The binder covers a patch of strands and adjoining loops on a DNA-binding protein from Chitinophagaceae, where aromatic and aliphatic side chains lie among charged and polar ones.

Target sequence: MCKFITVALAAMITSFSVSAQTKITPDEAAKHIGDSVIVCGKIFGGRYFDKGENKITLLNMGAAYPQSPLTIVIEEAGRKNFTLKPEEFYTDKEVCISGVIKEFKGKPQIIVAKEADIVVKK

Starting binder, a nanobody numbered sequentially along its chain: EVKLVESGGGLVQPGGSLRLSCAASGSIESLMAVGWYRQTPGKQRDLVADIIGFFLESYGDSVKGRFTISRDNTKNTVYLQMNSLKPEDTAVYYCYGASEGSPDYWGQGTQVTVSS

Predicted complex (target, then binder):
Amino acid sequence: MCKFITVALAAMITSFSVSAQTKITPDEAAKHIGDSVIVCGKIFGGRYFDKGENKITLLNMGAAYPQSPLTIVIEEAGRKNFTLKPEEFYTDKEVCISGVIKEFKGKPQIIVAKEADIVVKK
Amino acid sequence: EVKLVESGGGLVQPGGSLRLSCAASGSIESLMAVGWYRQTPGKQRDLVADIIGFFLESYGDSVKGRFTISRDNTKNTVYLQMNSLKPEDTAVYYCYGASEGSPDYWGQGTQVTVSS
Repeated sequence: MCKFITVALAAMITSFSVSAQTKITPDEAAKHIGDSVIVCGKIFGGRYFDKGENKITLLNMGAAYPQSPLTIVIEEAGRKNFTLKPEEFYTDKEVCISGVIKEFKGKPQIIVAKEADIVVKK
Repeated sequence: EVKLVESGGGLVQPGGSLRLSCAASGSIESLMAVGWYRQTPGKQRDLVADIIGFFLESYGDSVKGRFTISRDNTKNTVYLQMNSLKPEDTAVYYCYGASEGSPDYWGQGTQVTVSS
């Protein structure tokens, strides 16, 4: 009787497909829209914009603005979970970032809500 | 290096309209944000409107629904369309560009006066 084989096969296939995180470079981000990834690369710069109605922190990963292939977005609510100024602390550092790649107006982004999702290498 | 020069300021009656222009000597696409601030005597500069990155527009509360920011990358120009002007809109208006690092870029300002 093959009932247990069917259940195990489906669970294993689903688990591998859902739980696996692909490790990528920032230049590969556009190929992974919708995927949960670990992206490793250098933060070239960033800014905290806090004067308008839309308060936001942006970090440029993989290249300097405007050529950066991946934007790291820290929304105002998530910025409260950072003990340091991310745009100052992470600039020029090699990091690995865990998150889901999203696309906004043709540009890949990862929204990061906490310091633990950004790991400085070395 | 980017140089910013404002134009289009002047005297206008309440309820009127003005369009400010900000011409850039370098590419405005290289700036992480472009926009407009205004200042009245004795006060700090206040954000009027900006465009952050390629996508996020913001407005100050007192100008929402009346002012519209736009940019034309082919002309290296940022615009501020100001409608339904009020005496409270009287200020020096500064074009602003934010770089990824320091320094930020500021124009010299253009006076807008809304008076009967």

All structures and changes in binding described here come from computation, and none has been measured.

## Position 55

What does Phe55Val do in the binder's CDR2 loop? Predicted affinity increases, and the substitution is carried forward. Phenylalanine lies against target Phe104 and Lys105, whereas valine settles among Leu58, Thr71, Val73 and Gln109, a largely nonpolar spot suited to a compact side chain. Binder Glu29 and Phe54 also reach target Pro66, so a shift in pose may contribute.

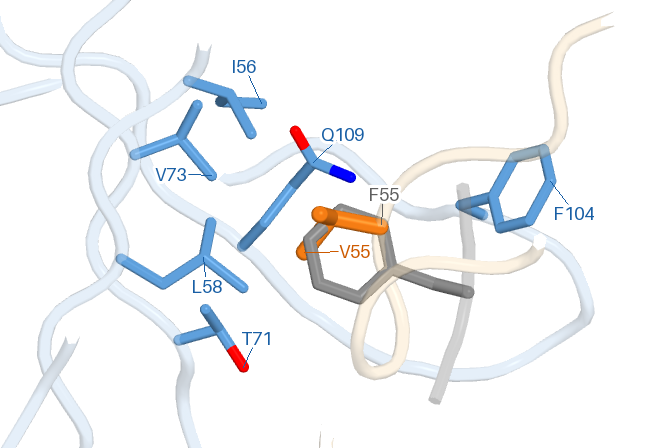
Phe55Val near target Leu58, Thr71, Val73 and Gln109, with the old side chain gray, the new one orange and target residues blue. Dashes in these pictures mark polar contacts in a single prediction; the text follows the consensus of the predictions, so the two can differ.

## Position 29

How does Glu29Ser in CDR1 fare? It is predicted to be neutral and is not kept. Serine gives up the glutamate's contact with target Pro66, which suggests that this contact is worth little.

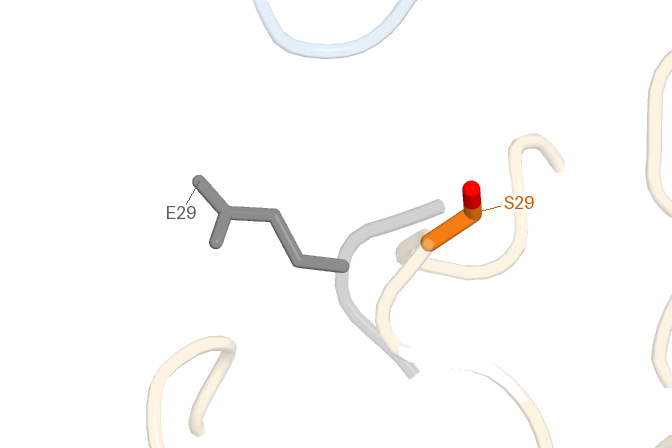
Glu29Ser, with no target residue near enough to draw.

## Positions 29, 31, 33 and 96

What happens with Glu29Gln, Leu31His, Ala33Gly and Tyr96His together? Predicted affinity is much lower than for the best design so far. Position 31 keeps its backbone hydrogen bond to target Tyr65, but positions 29, 33 and 96 loosen their hold on target Pro66, Phe49 and Lys51, respectively. Removing alanine's methyl group from beside Phe49 may be costly, though no substitution can be singled out.

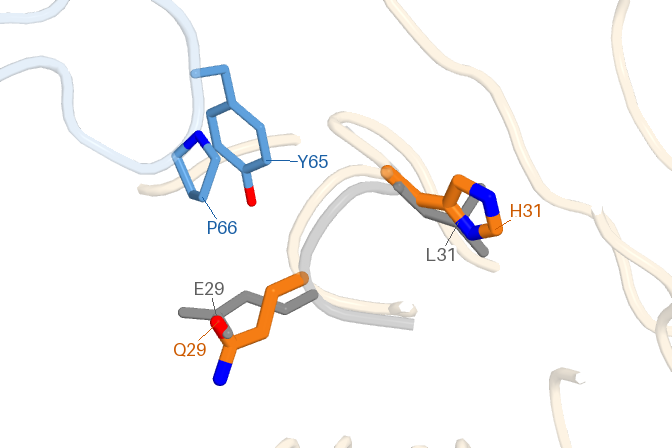
Glu29Gln and Leu31His beside target Tyr65 and Pro66.

## Position 58

What follows from Ser58Asn in CDR2? Predicted affinity decreases. Asparagine retains serine's hydrogen bond to target Asn54 and rests against that residue, but binder Val55 loses target Thr71 and Gln109. In this setting, the larger side chain may displace the loop.

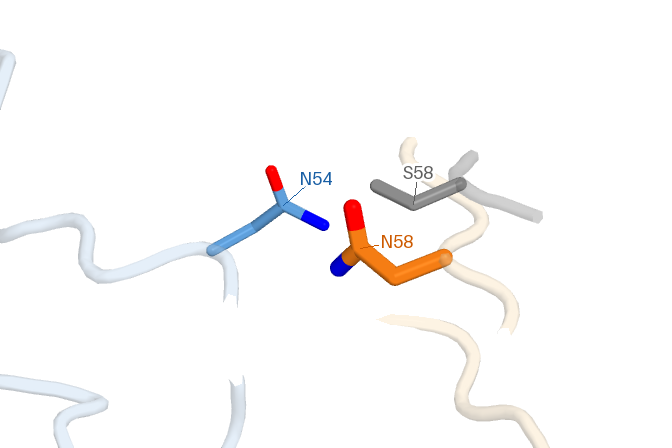
Ser58Asn beside target Asn54.

## Positions 53, 56, 96 and 99

How do Gly53Trp, Leu56Ala, Tyr96Phe and Ser99Arg act in combination? The variant is expected to be a far weaker binder. Tryptophan meets target Tyr65, but position 96 leaves target Lys51, and position 99 loses its backbone hydrogen bond to target Arg47. Added bulk and a positive charge near Arg47 are plausible causes that this variant cannot separate.

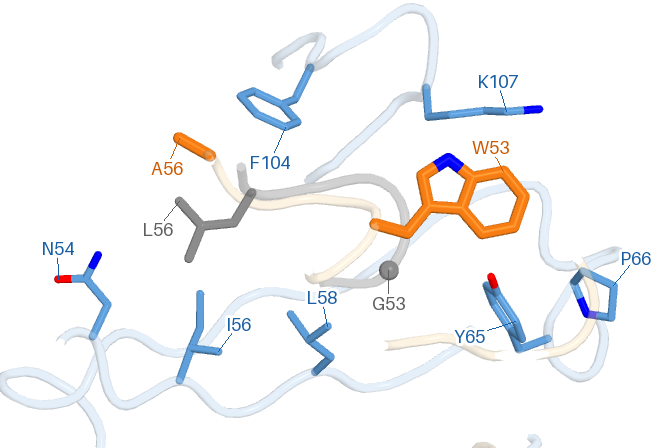
Gly53Trp and Leu56Ala among target Asn54, Ile56, Leu58, Tyr65 and Phe104.

## Tryptophan at 56

What is the effect of Leu56Trp in CDR2? It is predicted to be highly damaging. Leucine only grazes target Asn54, Ile56 and Phe104. Tryptophan makes firmer contact with Ile56, while binder Val55 loses target Thr71. The large ring may crowd the loop, although these contacts hardly explain so steep a drop.

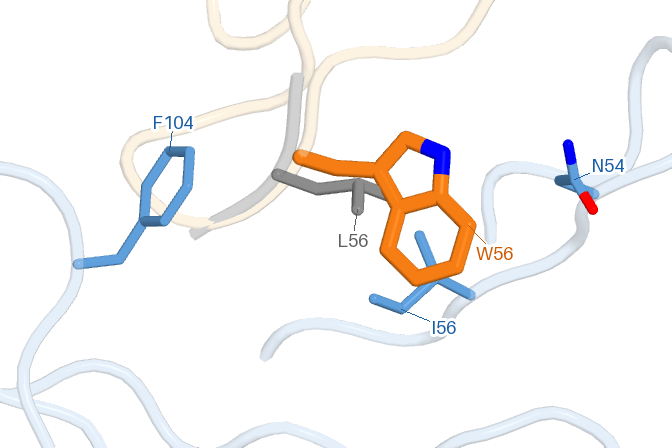
Leu56Trp near target Asn54, Ile56 and Phe104.

## Isoleucine at 56

And Leu56Ile? Predicted affinity is lower. Isoleucine leans on target Asn54, but binder Val55 parts from target Gln109. As with tryptophan, a local gain comes with a loss next door, suggesting that shape here affects how the neighboring residue sits.

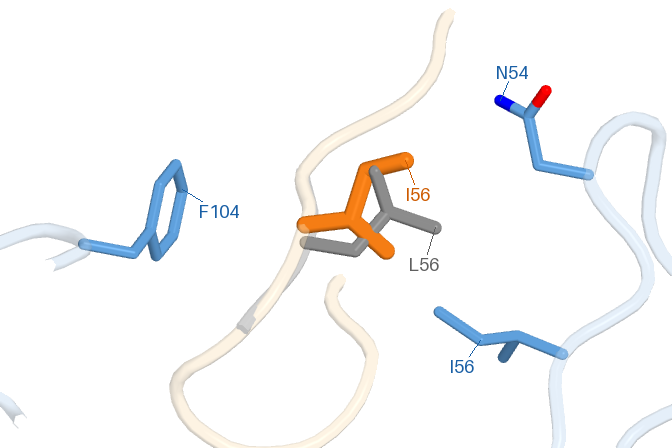
Leu56Ile near target Asn54, Ile56 and Phe104.

## Position 57

What does reversing a CDR2 charge with Glu57Arg do? The substitution is predicted to be deleterious. Glutamate lies against target Phe104 and forms a salt bridge with Lys105. Arginine loses both interactions and puts a positive charge near that lysine, a likely source of repulsion.

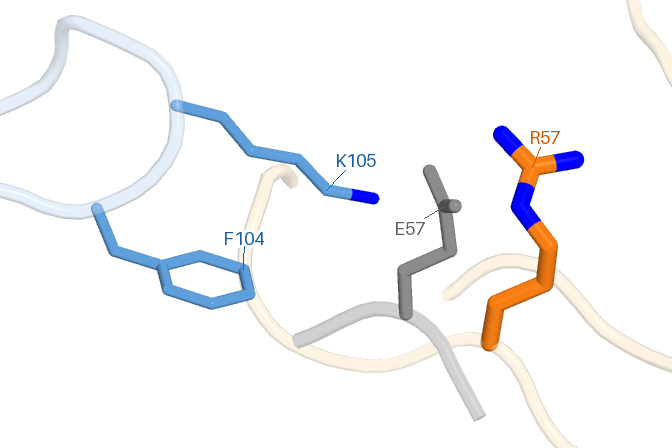
Glu57Arg near target Phe104 and Lys105.

## Position 59

How does Tyr59Trp in CDR2 compare? The variant is expected to be a weaker binder. Tyrosine just brushes target Glu53, and tryptophan finds no lasting partner. So small a change in contacts leaves the result unexplained.

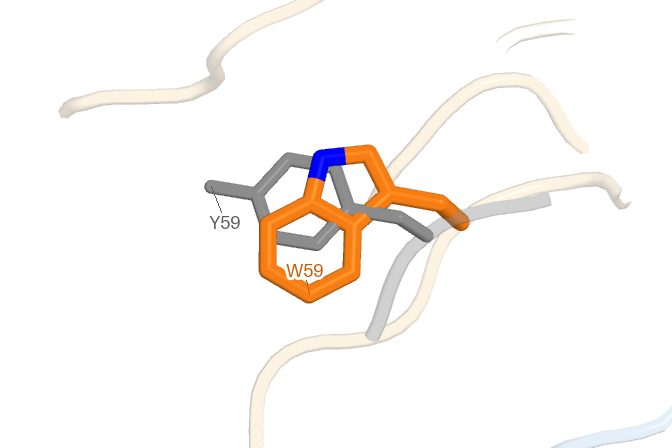
Tyr59Trp, with no target residue close enough to show.

## Positions 54, 55, 58 and 99

What comes of combining Phe54Asn, Val55Phe, Ser58Asn and Ser99Gly? Predicted affinity is higher, and this variant becomes the best design so far. Position 54 gives up its close contacts with target Tyr65, Pro66 and Lys107. The restored Phe55 now lies against target Ile56, Leu58, Phe104 and Gln109, a mostly hydrophobic setting for its ring. Binder Asn58 hydrogen-bonds to target Asn54 and to the backbone of Glu53 and Asn54, while Gly99 preserves the backbone bond to target Arg47. Binder Glu57 loses its salt bridge.

No single substitution can take the credit. Phe55 and Asn58 each fared worse than the alternative earlier, so their value may depend on their neighbors.

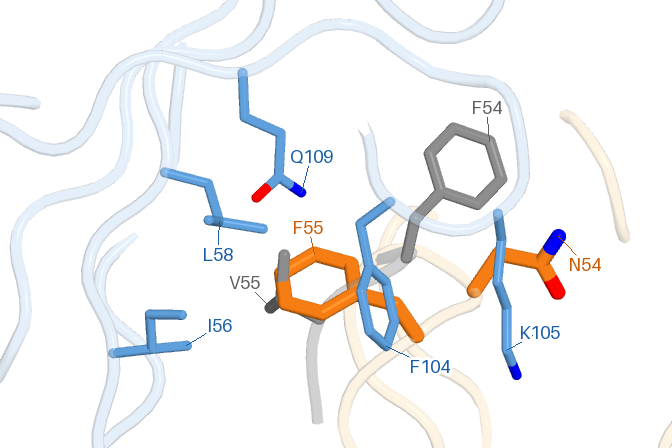
Val55Phe and Phe54Asn near target Ile56, Leu58, Phe104, Lys105 and Gln109.

## Position 96

What does Tyr96Phe do by itself at the base of CDR3? Predicted affinity is essentially unchanged, and tyrosine stays. It has only a glancing contact with target Arg47, which phenylalanine lacks, so the hydroxyl appears to add little in this design.

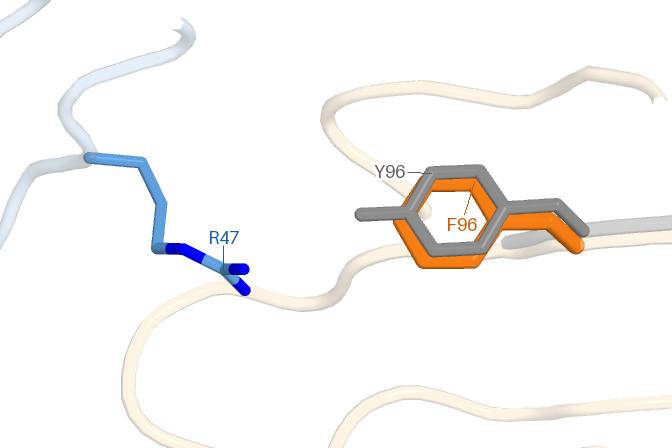
Tyr96Phe near target Arg47.

## Tyrosine at 58

How does Asn58Tyr affect binding? Predicted affinity decreases sharply. Tyrosine contacts and hydrogen-bonds to target Glu53, but asparagine's network with the Gly52 to Asn54 loop is gone. Binder Phe55 also slips from target Ile56 and Gln109 toward Lys105. The ring is probably too long to fit where the short amide does.

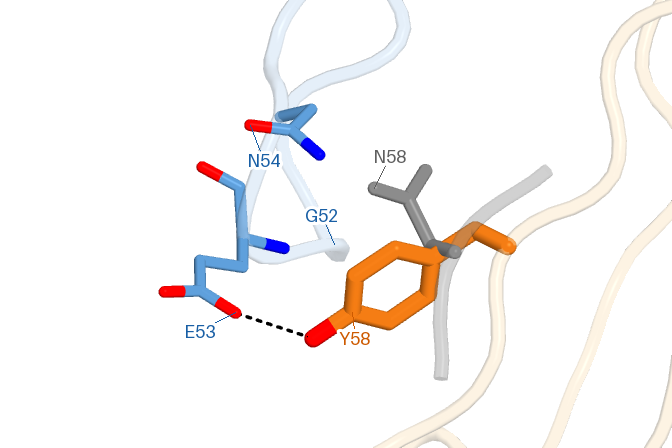
Asn58Tyr beside target Gly52, Glu53 and Asn54.

## Glutamine at 100

What happens when Glu100Gln removes a charge from CDR3? It is predicted to be tolerated, with no clear gain, and is not adopted. Both side chains fit against target Gly45, Ala64 and Tyr65 and hydrogen-bond to Asn60 and the Tyr65 backbone. Glutamine also bonds to the Phe44 backbone. Shape and hydrogen bonding seem to matter more than charge.

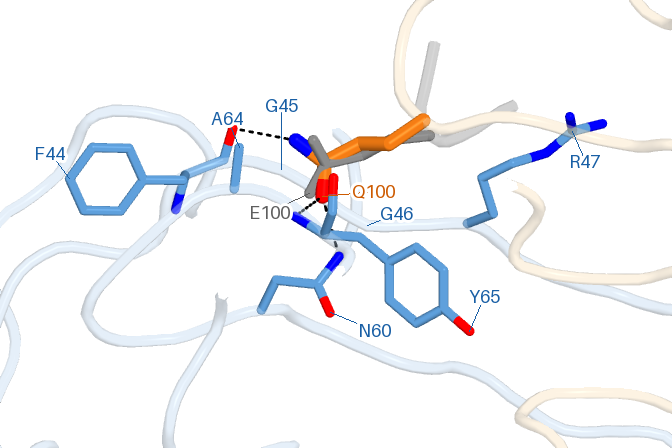
Glu100Gln among target Phe44, Gly45, Asn60, Ala64 and Tyr65.

## Tryptophan at 100

And Glu100Trp? This variant is expected to be a much weaker binder. The ring contacts target Phe44, Gly45 and Ala64, but the hydrogen bonds to Asn60 and Tyr65 disappear. Since glutamine keeps them and is tolerated, their loss is a likely cause, perhaps along with crowding.

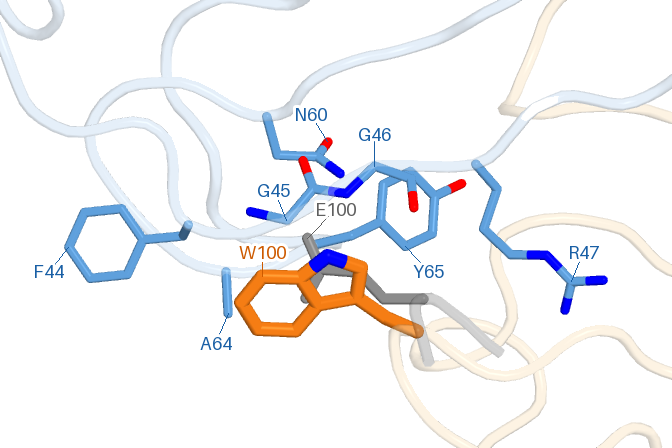
Glu100Trp among target Phe44, Gly45, Asn60, Ala64 and Tyr65.

## Position 53

What does Gly53Glu bring to CDR2? It is predicted to be neutral, so glycine remains. Glutamate reaches target Leu58 and Tyr65, which glycine scarcely meets, but binder Phe55 loses target Leu58 and Gln109. The gain and loss may cancel.

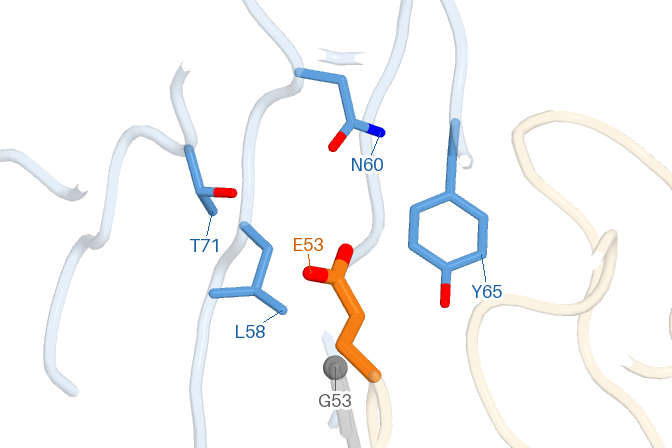
Gly53Glu near target Leu58, Asn60, Tyr65 and Thr71.

## Position 103

How does Pro103Lys in CDR3 turn out? It is predicted to be beneficial and joins the best design so far. Proline has no stable contact, whereas the lysine's backbone hydrogen-bonds to target Arg47. Binder Tyr96 and Ala98 also engage Arg47, and Gly101 forms a backbone bond with target Gly46. The gain may come less from the new charge than from removing proline's constraint on the loop.

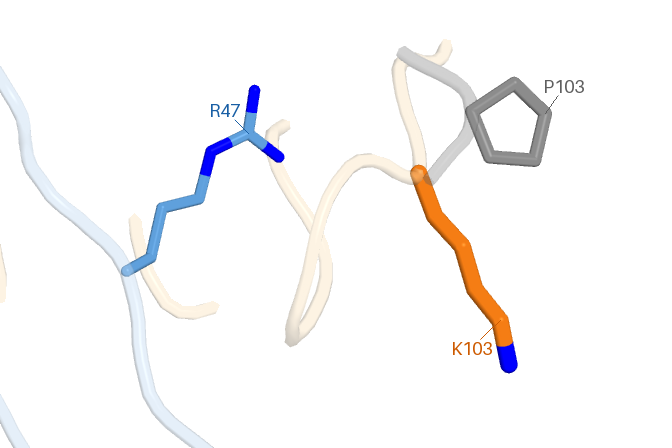
Pro103Lys beside target Arg47.

## Positions 55, 98, 101 and 104

What is the joint effect of Phe55Met, Ala98Leu, Gly101Trp and Asp104Glu? Predicted affinity falls steeply. Leu98 still meets target Arg47 and Phe49, and Glu104 keeps the salt bridge to Arg47. However, Met55 loses target Ile56 and Leu58, Trp101 loses glycine's backbone bonds to Gly46 and Arg47, and binder Leu31, Glu57 and Gly99 lose backbone bonds too. Extra bulk may distort CDR3, but the blame cannot be assigned to one substitution.

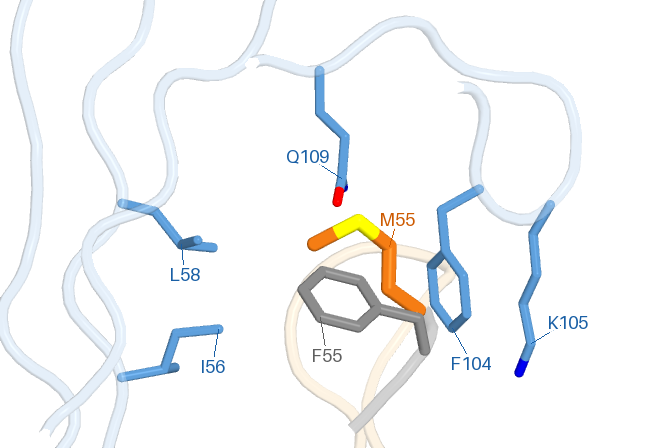
Phe55Met near target Ile56, Leu58, Phe104, Lys105 and Gln109.

## Position 30

What does Ser30Asp change in CDR1? Predicted affinity stays about level, and serine is retained. Either residue only skims target Tyr65 and Pro66, neither of which offers a charged partner.

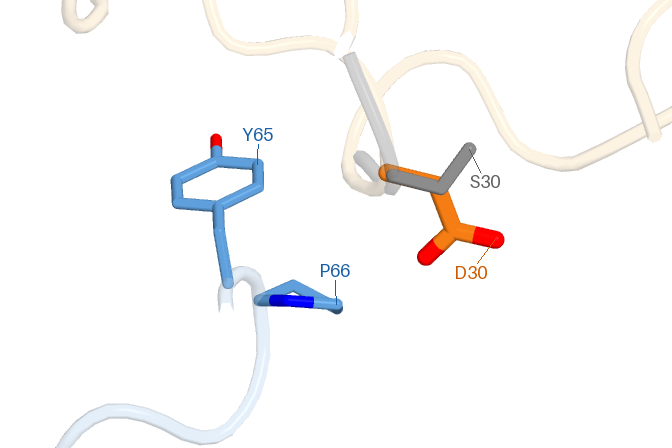
Ser30Asp near target Tyr65 and Pro66.

## The resulting design

The best design overall carries Phe54Asn, Ser58Asn, Ser99Gly and Pro103Lys, with position 55 back at phenylalanine. Its predicted affinity is far higher than that of the starting nanobody, and its interface is modelled with confidence.

Final sequence: EVKLVESGGGLVQPGGSLRLSCAASGSIESLMAVGWYRQTPGKQRDLVADIIGNFLENYGDSVKGRFTISRDNTKNTVYLQMNSLKPEDTAVYYCYGAGEGSKDYWGQGTQVTVSS

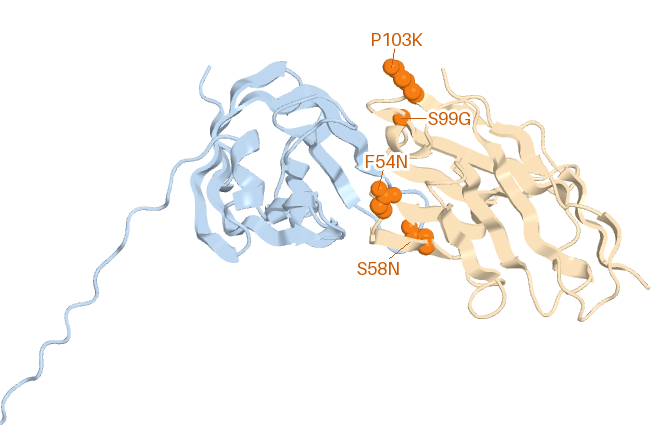
The final complex, with the target pale blue, the binder pale orange and side chains that differ from the start as orange spheres.

The predictions favor a CDR3 that fits closely around target Arg47, with backbone hydrogen bonds from binder positions 99, 101 and 103 and a salt bridge from Asp104. The best design has glycines at 99 and 101 and lysine rather than proline at 103. Position 100 calls for glutamate or glutamine, able to bond to target Asn60 and the Tyr65 backbone.

Nonpolar binder residues Met32, Ala33, Ile52 and Phe55 cover the surface formed by target Phe49, Ile56, Leu58, Tyr65 and Phe104, with the choice between phenylalanine and valine at 55 apparently depending on context. Leucine is preferred at 56, and position 58 suits a small polar residue that bonds to target Asn54, asparagine in the final setting.

The predictions argue against tryptophan at 56, 59 or 100, isoleucine at 56, tyrosine at 58 and arginine at 57, near target Lys105. A new contact is seldom an advantage here when it displaces an existing one.